# Mutational analysis of a nanobody designed against a YodL-like protein

The target is a YodL-like protein from Bacillaceae.

Target sequence: MVRLWGKKMWMAKRVYEAVIFQTPRFGETKGYRQVCRITVTAADHREALSTLYRMFNVADLMPKNCQARFMGTGDIVLIDEGRKGQTYYRLCPDGWKPVERQRVC

Starting nanobody (VHH), numbered sequentially along the chain: QVQLVQSGGGLVQAGGSLRLSCAASVRGASIQSMGWYRQAPGKQRELVADISSSGNTNYADSGKGRFTISRDNAKNTVYLQMNRLKPEDTAVYYCHALVFGSPFKGAWGQGTQVTVSS

This is the structural model for those sequences.
């Protein structure tokens, strides 16, 4: 019989659609543009954001058809779940924080 | 837990140079990036530069071409080399670390005054 703690170690993963937004220059707080749309497999949004951060900080992992900077403070990620909703996260000094859609122009 | 201890700073004439240091003391945590912010009198704290654990750097326009961020992985220390300093660079400079976790967390240094006289 499979133990419950075994299931706990085996987390279900989903495919998330993600959109990366960056300002034209690092350090700006407005004028965001879409620089990449990509999928990521993760158990939840937190893991998806961590995975995306690593992907966009390893040159070999970055999508070749995207014109993105290495991901850094101030960048925005949309997790697009379609009918389940759209959630925008900004990388702030104290971590990824949800932001309102209108902050992404 | 992450603790950040800054050193460097001080008074310098315009055109001069300063090097800021920030040593991280890490217990049971992984640093994803480190960086520098600054806050001038009457202004909001602004991002100056950051460096990822992979060594990738980003620079805000205010210091681009004059400031260099670097990291010594063996010492868990980040540096900001500031050249051709201007009176507009006068501020308290803060070291920052973004710590990997669930969720990600930030840590701040104590601040270091940089004063550039004309």
């Amino acid at each position: 019989m499979v133990r419950l703690w075994g299931k706990k170690m085996w987390m279900a993963k989903r495919v998330y659609e993600a959109v990366i937004f960056q300002t034209p220059r690092f350090g700006e707080t407005k004028g965001y543009r879409q620089v990449c749309r990509i999928t990521v497999t993760a158990a939840d949004h937190r893991e998806a954001l961590s995975t995306l951060y690593r992907m966009f900080n390893v040159a070999d992992l970055m999508p070749k058809n995207c014109q993105a900077r290495f991901m850094g403070t101030g960048d925005i990620v949309l997790i697009d779940e379609g009918r389940k909703g759209q959630t925008y996260y900004r990388l702030c000094p104290d971590g990824w924080k949800p932001v309102e859609r209108q902050r992404v122009c | 837990q992450v603790q950040l201890v800054q050193s460097g700073g001080g008074l310098v004439q315009a055109g001069g140079s300063l090097r800021l240091s920030c040593a991280a003391s890490v217990r049971g945590a992984s640093i994803q990036s480190m960086g520098w912010y600054r806050q001038a009198p009457g202004k909001q704290r602004e991002l100056v530069a950051d460096i990822s654990s992979s060594g990738n750097t980003n620079y805000a326009d205010s210091g681009k071409g004059r400031f260099t961020i670097s990291r010594d992985n063996a010492k868990n220390t980040v540096y900001l080399q500031m050249n051709r300093l201007k009176p507009e660079d006068t501020a308290v400079y803060y070291c920052h670390a973004l710590v990997f976790g669930s969720p990600f967390k930030g840590a701040w240094g104590q601040g270091t005054q940089v004063t550039v006289s004309s």

All structures and outcomes are computed predictions, untested by experiment.

## 1. p.Gln32Glu and p.Gly106Met

The binder is altered at Gln32 in CDR1, which rests against target Tyr53, and Gly106 in CDR3, which grazes target Pro93 and Asp94. Its predicted grip is thereby loosened, and the starting design remains the current lead. The mutant has no reliable binding geometry, so either the added charge or the added bulk could be responsible.

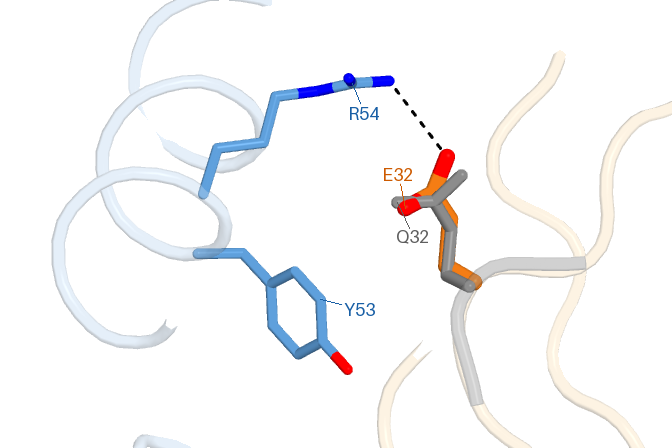
p.Gln32Glu near target Tyr53 and Arg54, with the old side chain gray, the new one orange and target residues blue. Only one of the repeated predictions is pictured each time, with dashes for its possible hydrogen bonds; some don't hold up in repeat predictions, and the text doesn't count them.

## 2. p.Asn58Ser and p.Gly106Phe

Binder Asn58 in CDR2 lies against target Phe26, while Gly106 skirts the target's Pro93 loop. The mutant's predicted interaction loses much strength against the current lead. Its placement is uncertain, but serine may offer Phe26 too little surface, and phenylalanine may crowd the loop.

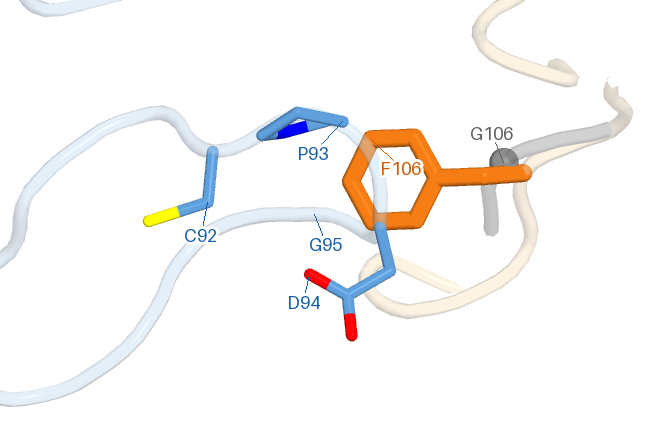
p.Gly106Phe, overlaid on the earlier design's pose, beside target Cys92, Pro93, Asp94 and Gly95.

## 3. p.Ser52Thr and p.Phe104Tyr

Ser52 in CDR2 hydrogen-bonds to target Asn57, and Phe104 in CDR3 contacts target Ser50 and Trp96. Together, these conservative mutations are predicted to be unfavorable for binding. No dependable complex emerges; one or both sites may lack room for an extra methyl or hydroxyl group.

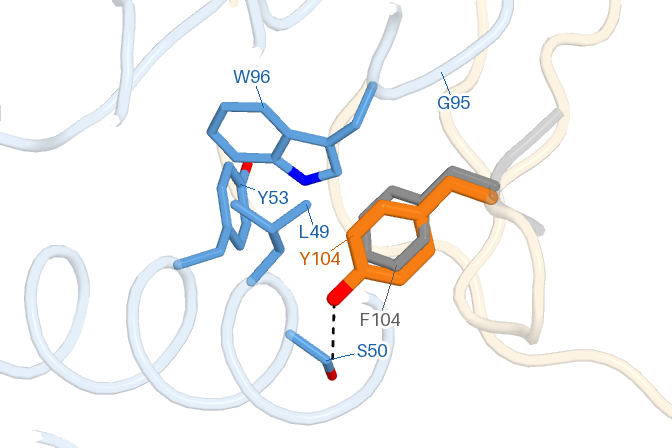
p.Phe104Tyr among target Leu49, Ser50, Tyr53 and Trp96.

## 4. p.Ser52Asp and p.Asn56His

Both original CDR2 residues hydrogen-bond to target Asn57, with Asn56 engaging its side chain and backbone and also touching target Phe70. The mutations make predicted binding weaker. The new contacts cannot be established, though disruption of this polar network is a plausible cause.

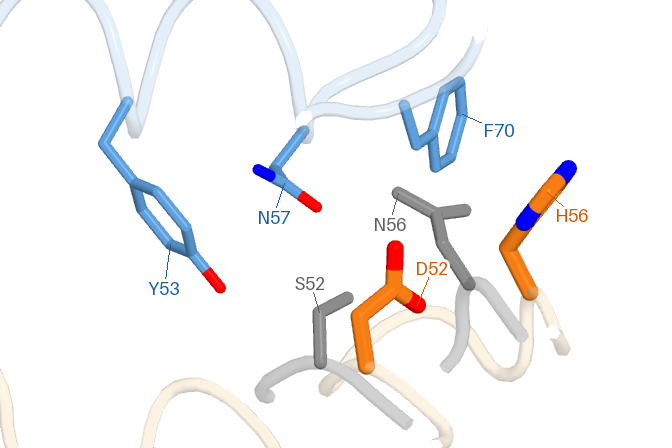
p.Ser52Asp and p.Asn56His with target Tyr53, Asn57 and Phe70.

## 5. p.Ser52Asp and p.Asn58Gly

The binder is changed at Ser52, a partner of target Asn57, and Asn58, which meets target Phe26. Its modelled grip is looser than that of the current lead. The mutant finds no clear orientation. Aspartate may bring an uncompensated charge into the interface, while glycine leaves no side chain to cover Phe26.

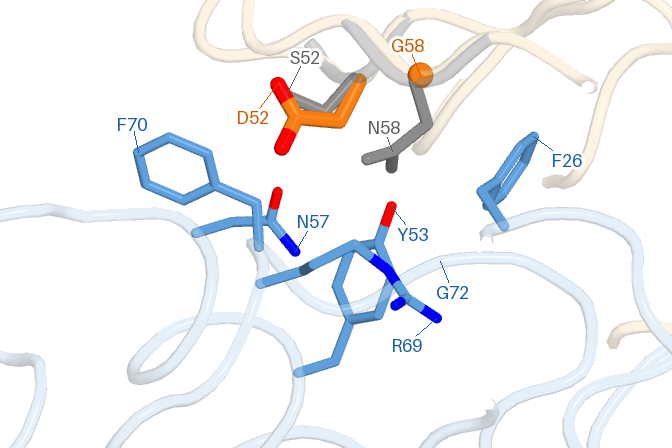
p.Ser52Asp and p.Asn58Gly, superimposed on the earlier design's pose, near target Phe26, Tyr53, Asn57 and Phe70.

## 6. p.Asn58Asp and p.Leu98His

Binder Asn58 contacts target Phe26, and Leu98 in CDR3 leans on target Leu91. The computed interaction loses strength against the current lead. Although the resulting geometry is unreliable, both mutations increase polarity opposite hydrophobic residues, which may raise the cost of shedding water.

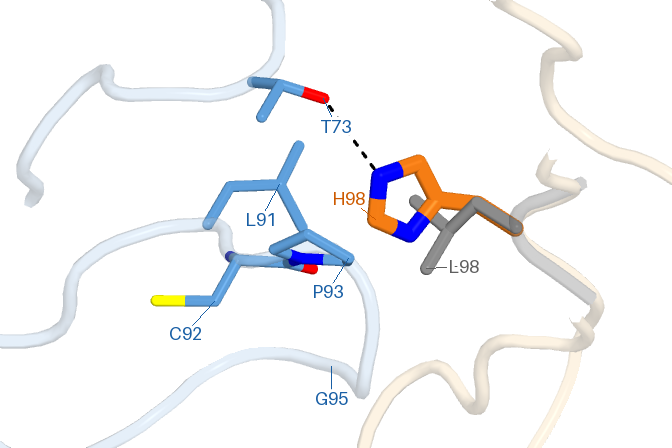
p.Leu98His near target Thr73, Leu91, Pro93 and Gly95.

## 7. p.Ser54Ala

Ser54 in CDR2 makes only glancing contact with target Asn57. The mutation is predicted to be favorable for binding, and this mutant becomes the current lead. Ala54 touches Asn57 just as lightly, so the hydroxyl appears dispensable, but this contact does not explain the gain.

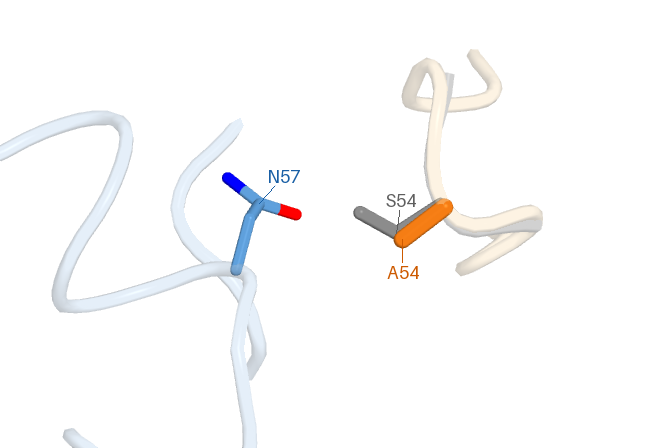
p.Ser54Ala beside target Asn57.

## 8. p.Ser33Arg and p.Gly106Asp

In the current lead, Ser33 in CDR1 brushes target Tyr53, and binder Gly106 shares a main-chain hydrogen bond with target Asp94. The mutations make predicted binding much weaker. No trustworthy arrangement results. Arginine may be too large for its site, and aspartate may repel Asp94.

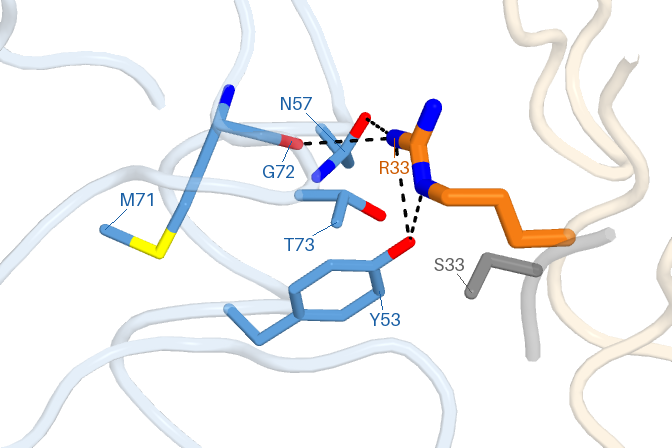
p.Ser33Arg with target Tyr53, Asn57, Met71 and Thr73.

## 9. p.Tyr59Trp and p.Phe100Leu

The binder is altered at Tyr59 in CDR2, at the edge of target Phe26, and Phe100 in CDR3, which lies against target Arg54. Its predicted hold is loosened. Trp59 remains marginal to Phe26, while Leu100 loses Arg54 and only grazes target Ser50. The effects of the two mutations cannot be separated.

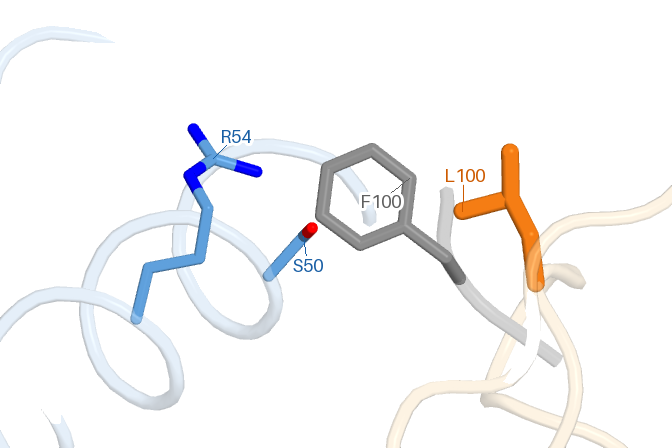
p.Phe100Leu near target Ser50 and Arg54.

## 10. p.Phe100Ile and p.Gly101Lys

Binder Phe100 rests on target Arg54, and the adjacent Gly101 just reaches target Ser50. The modelled interaction keeps roughly the strength of the current lead, and neither mutation is retained. Neither new residue contacts the target consistently, suggesting that the packing against Arg54 is not essential.

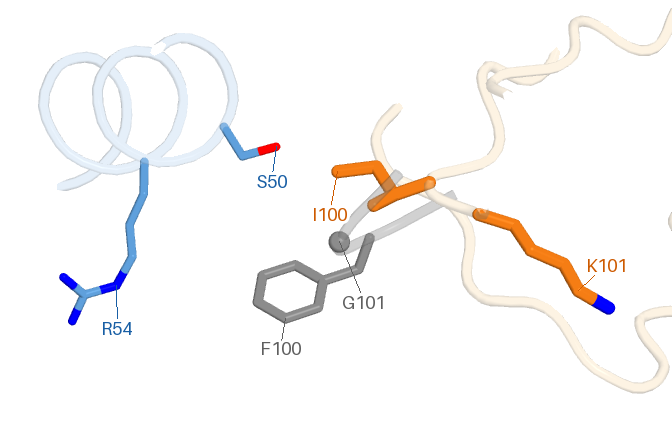
p.Phe100Ile and p.Gly101Lys with target Ser50 and Arg54.

## 11. p.Asn58His and p.Ser102Asp

In the current lead, Asn58 touches target Phe26 and hydrogen-bonds to the backbone of target Phe70, while Ser102 in CDR3 scarcely reaches target Arg46. The pair is predicted to favor binding and joins p.Ser54Ala in the current lead.

His58 keeps the hydrogen bond and nestles against both phenylalanines, and Asp102 forms a salt bridge with Arg46. Broader packing, charge pairing or both may account for the gain. Elsewhere, binder Leu98 gains contact with target Gly95, while binder Lys64 approaches the like-charged target Arg25.

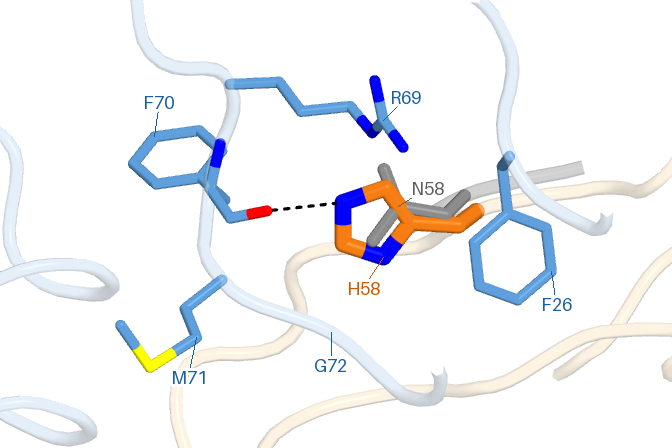
p.Asn58His among target Phe26, Arg69, Phe70 and Gly72.

## 12. p.Asn56His and p.Tyr59Asn

Binder Asn56 hydrogen-bonds to target Asn57 and contacts target Phe70, whereas binder Tyr59 only skims target Phe26. The mutations make computed binding much weaker. His56 touches both of its neighbors and keeps the bond to the Asn57 backbone, but loses the bond to its side chain. That loss is a likely contributor, although the still peripheral Asn59 could also unsettle CDR2.

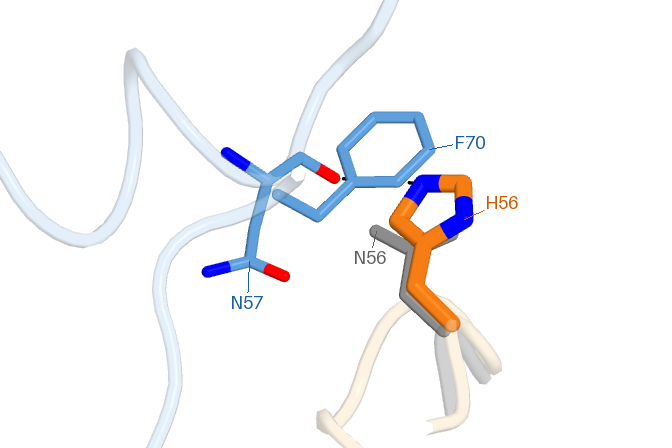
p.Asn56His beside target Asn57 and Phe70.

## 13. p.Gly106Phe

The binder is changed only at Gly106, whose backbone bonds to that of target Asp94. Its predicted grip is greatly loosened. Phe106 presses against Asp94 without that bond. Binder Pro103 also loses its main-chain bond to target Trp96, and binder Phe104 its contact with target Tyr89. A side chain here probably displaces CDR3, consistent with the earlier methionine, phenylalanine and aspartate mutants.

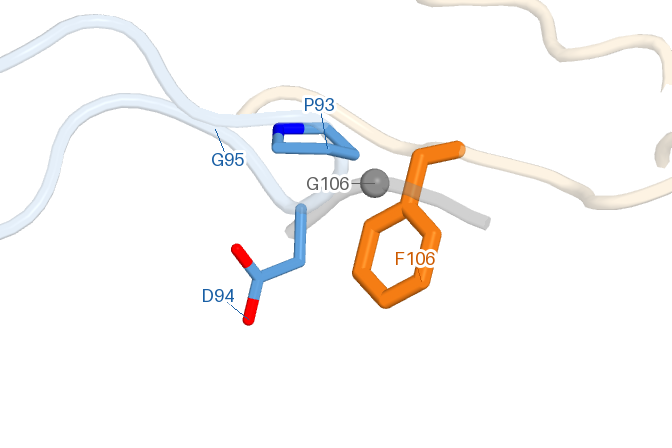
p.Gly106Phe with target Pro93, Asp94 and Gly95.

## 14. p.Ser52Asp

Binder Ser52 sits against target Tyr53 and Asn57 and hydrogen-bonds to the latter. The predicted interaction loses much strength against the current lead, and the mutant cannot be placed reliably. Aspartate alone is therefore enough to do harm. Taken with the earlier threonine mutant, this suggests a snug site suited to a small, neutral hydrogen-bonding group.

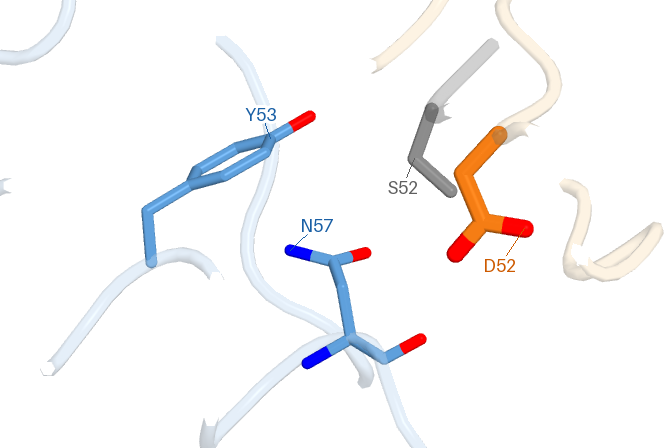
p.Ser52Asp near target Tyr53 and Asn57.

## 15. p.Phe100Lys and p.Pro103Ser

Binder Phe100 has no persistent target contact in the current lead, while Pro103 in CDR3 touches target Arg46 and bonds through its backbone to target Trp96. The pair is computed to be favorable for binding and is carried forward.

Lys100 now rests on target Ser50, and Ser103 keeps the Arg46 contact but loses the Trp96 bond. Binder Leu98 and Phe104 both reach target Tyr53, with Phe104 also meeting Ser50. Removing proline may let CDR3 settle against this helix, or lysine may draw it there. The added packing seems to offset the loss of contacts from binder Leu47 and Asp50 to target Thr73.

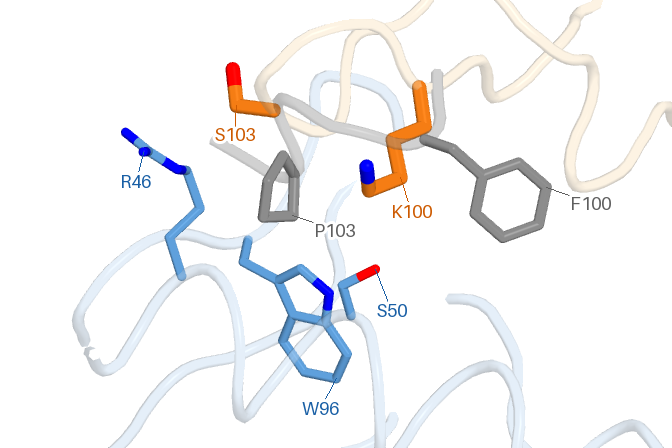
p.Phe100Lys and p.Pro103Ser with target Arg46, Ser50 and Trp96.

## 16. p.His58Val

Binder His58 lies against target Phe26 and Phe70 and hydrogen-bonds to the Phe70 backbone. The mutation makes predicted binding much weaker, with no well-defined complex. Short, branched valine probably cannot replace a flat, polar side chain here, so hydrophobicity alone appears insufficient.

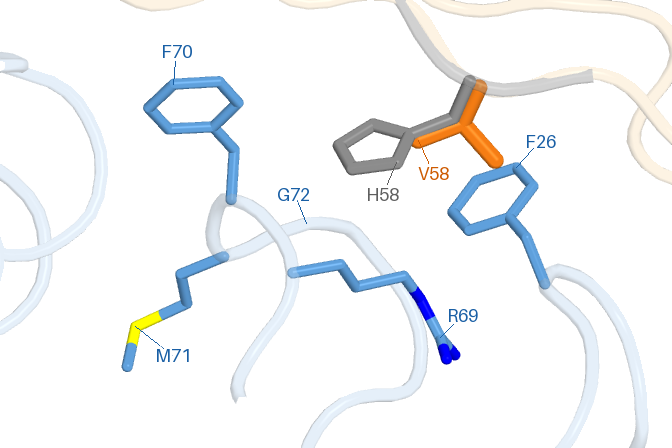
p.His58Val, overlaid on the earlier design's pose, near target Phe26, Arg69 and Phe70.

## 17. p.Asp102Trp and p.Phe104Leu

The binder is altered at Asp102, now only in light contact with target Arg46, and Phe104, which spans target Ser50, Tyr53 and Trp96. Its modelled grip is greatly loosened. Trp102 merely brushes Arg46, and Leu104 retains only Trp96. Binder Leu98 also loses Tyr53, although binder Leu47 regains target Thr73. Reduced packing on the helix is a plausible cause, but neither mutation is tested alone.

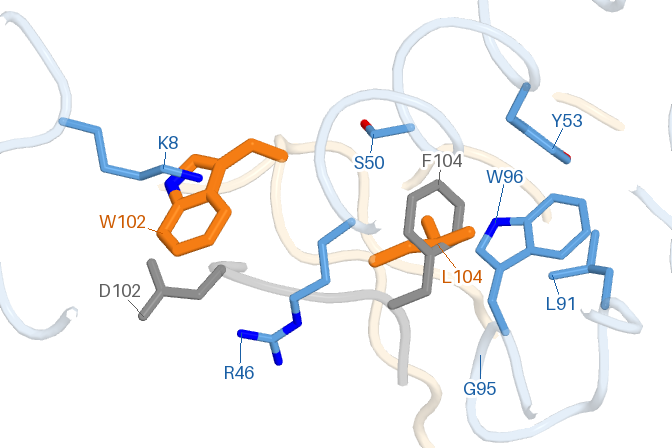
p.Asp102Trp and p.Phe104Leu among target Arg46, Ser50, Tyr53 and Trp96.

## Final design and target preferences

The best design is mutant 15, which carries p.Ser54Ala, p.Asn58His, p.Phe100Lys, p.Ser102Asp and p.Pro103Ser. It is predicted to bind far better than the starting nanobody, and its interface is modelled with confidence.

Final sequence: QVQLVQSGGGLVQAGGSLRLSCAASVRGASIQSMGWYRQAPGKQRELVADISSAGNTHYADSGKGRFTISRDNAKNTVYLQMNRLKPEDTAVYYCHALVKGDSFKGAWGQGTQVTVSS

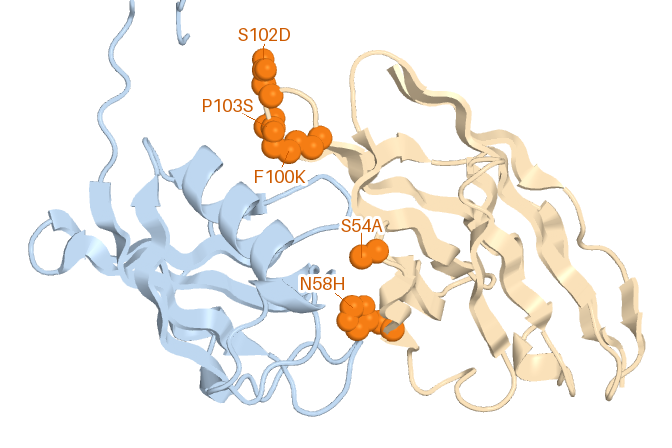
The final complex, with the target pale blue, the binder pale orange and side chains that differ from the start as orange spheres.

In CDR2, the predictions favor histidine at position 58 against target Phe26 and Phe70, asparagine at 56 to bond with target Asn57, and small, neutral residues nearby, namely Ser52 and Ala54. In CDR3, they favor hydrophobic packing, with Leu98 on target Tyr53 and Leu91, and an aromatic Phe104 across target Ser50, Tyr53 and Trp96. Binder Lys100 and Ser103 are supported only as a pair. Asp102 is supported only alongside His58, and its salt bridge does not persist in the final model.

Binder Tyr37, His96 and Trp108 surround target Pro93, binder Leu47 meets target Phe26, and binder Asp61 pairs with target Arg25, although none is tested by mutation. Binder Gln32 stays against target Tyr53.

The predictions most clearly favor keeping glycine at binder position 106 and avoiding aspartate at 52 and valine at 58. Less directly, the paired mutations argue against replacing binder Gln32, Asn56, Leu98 or Phe104.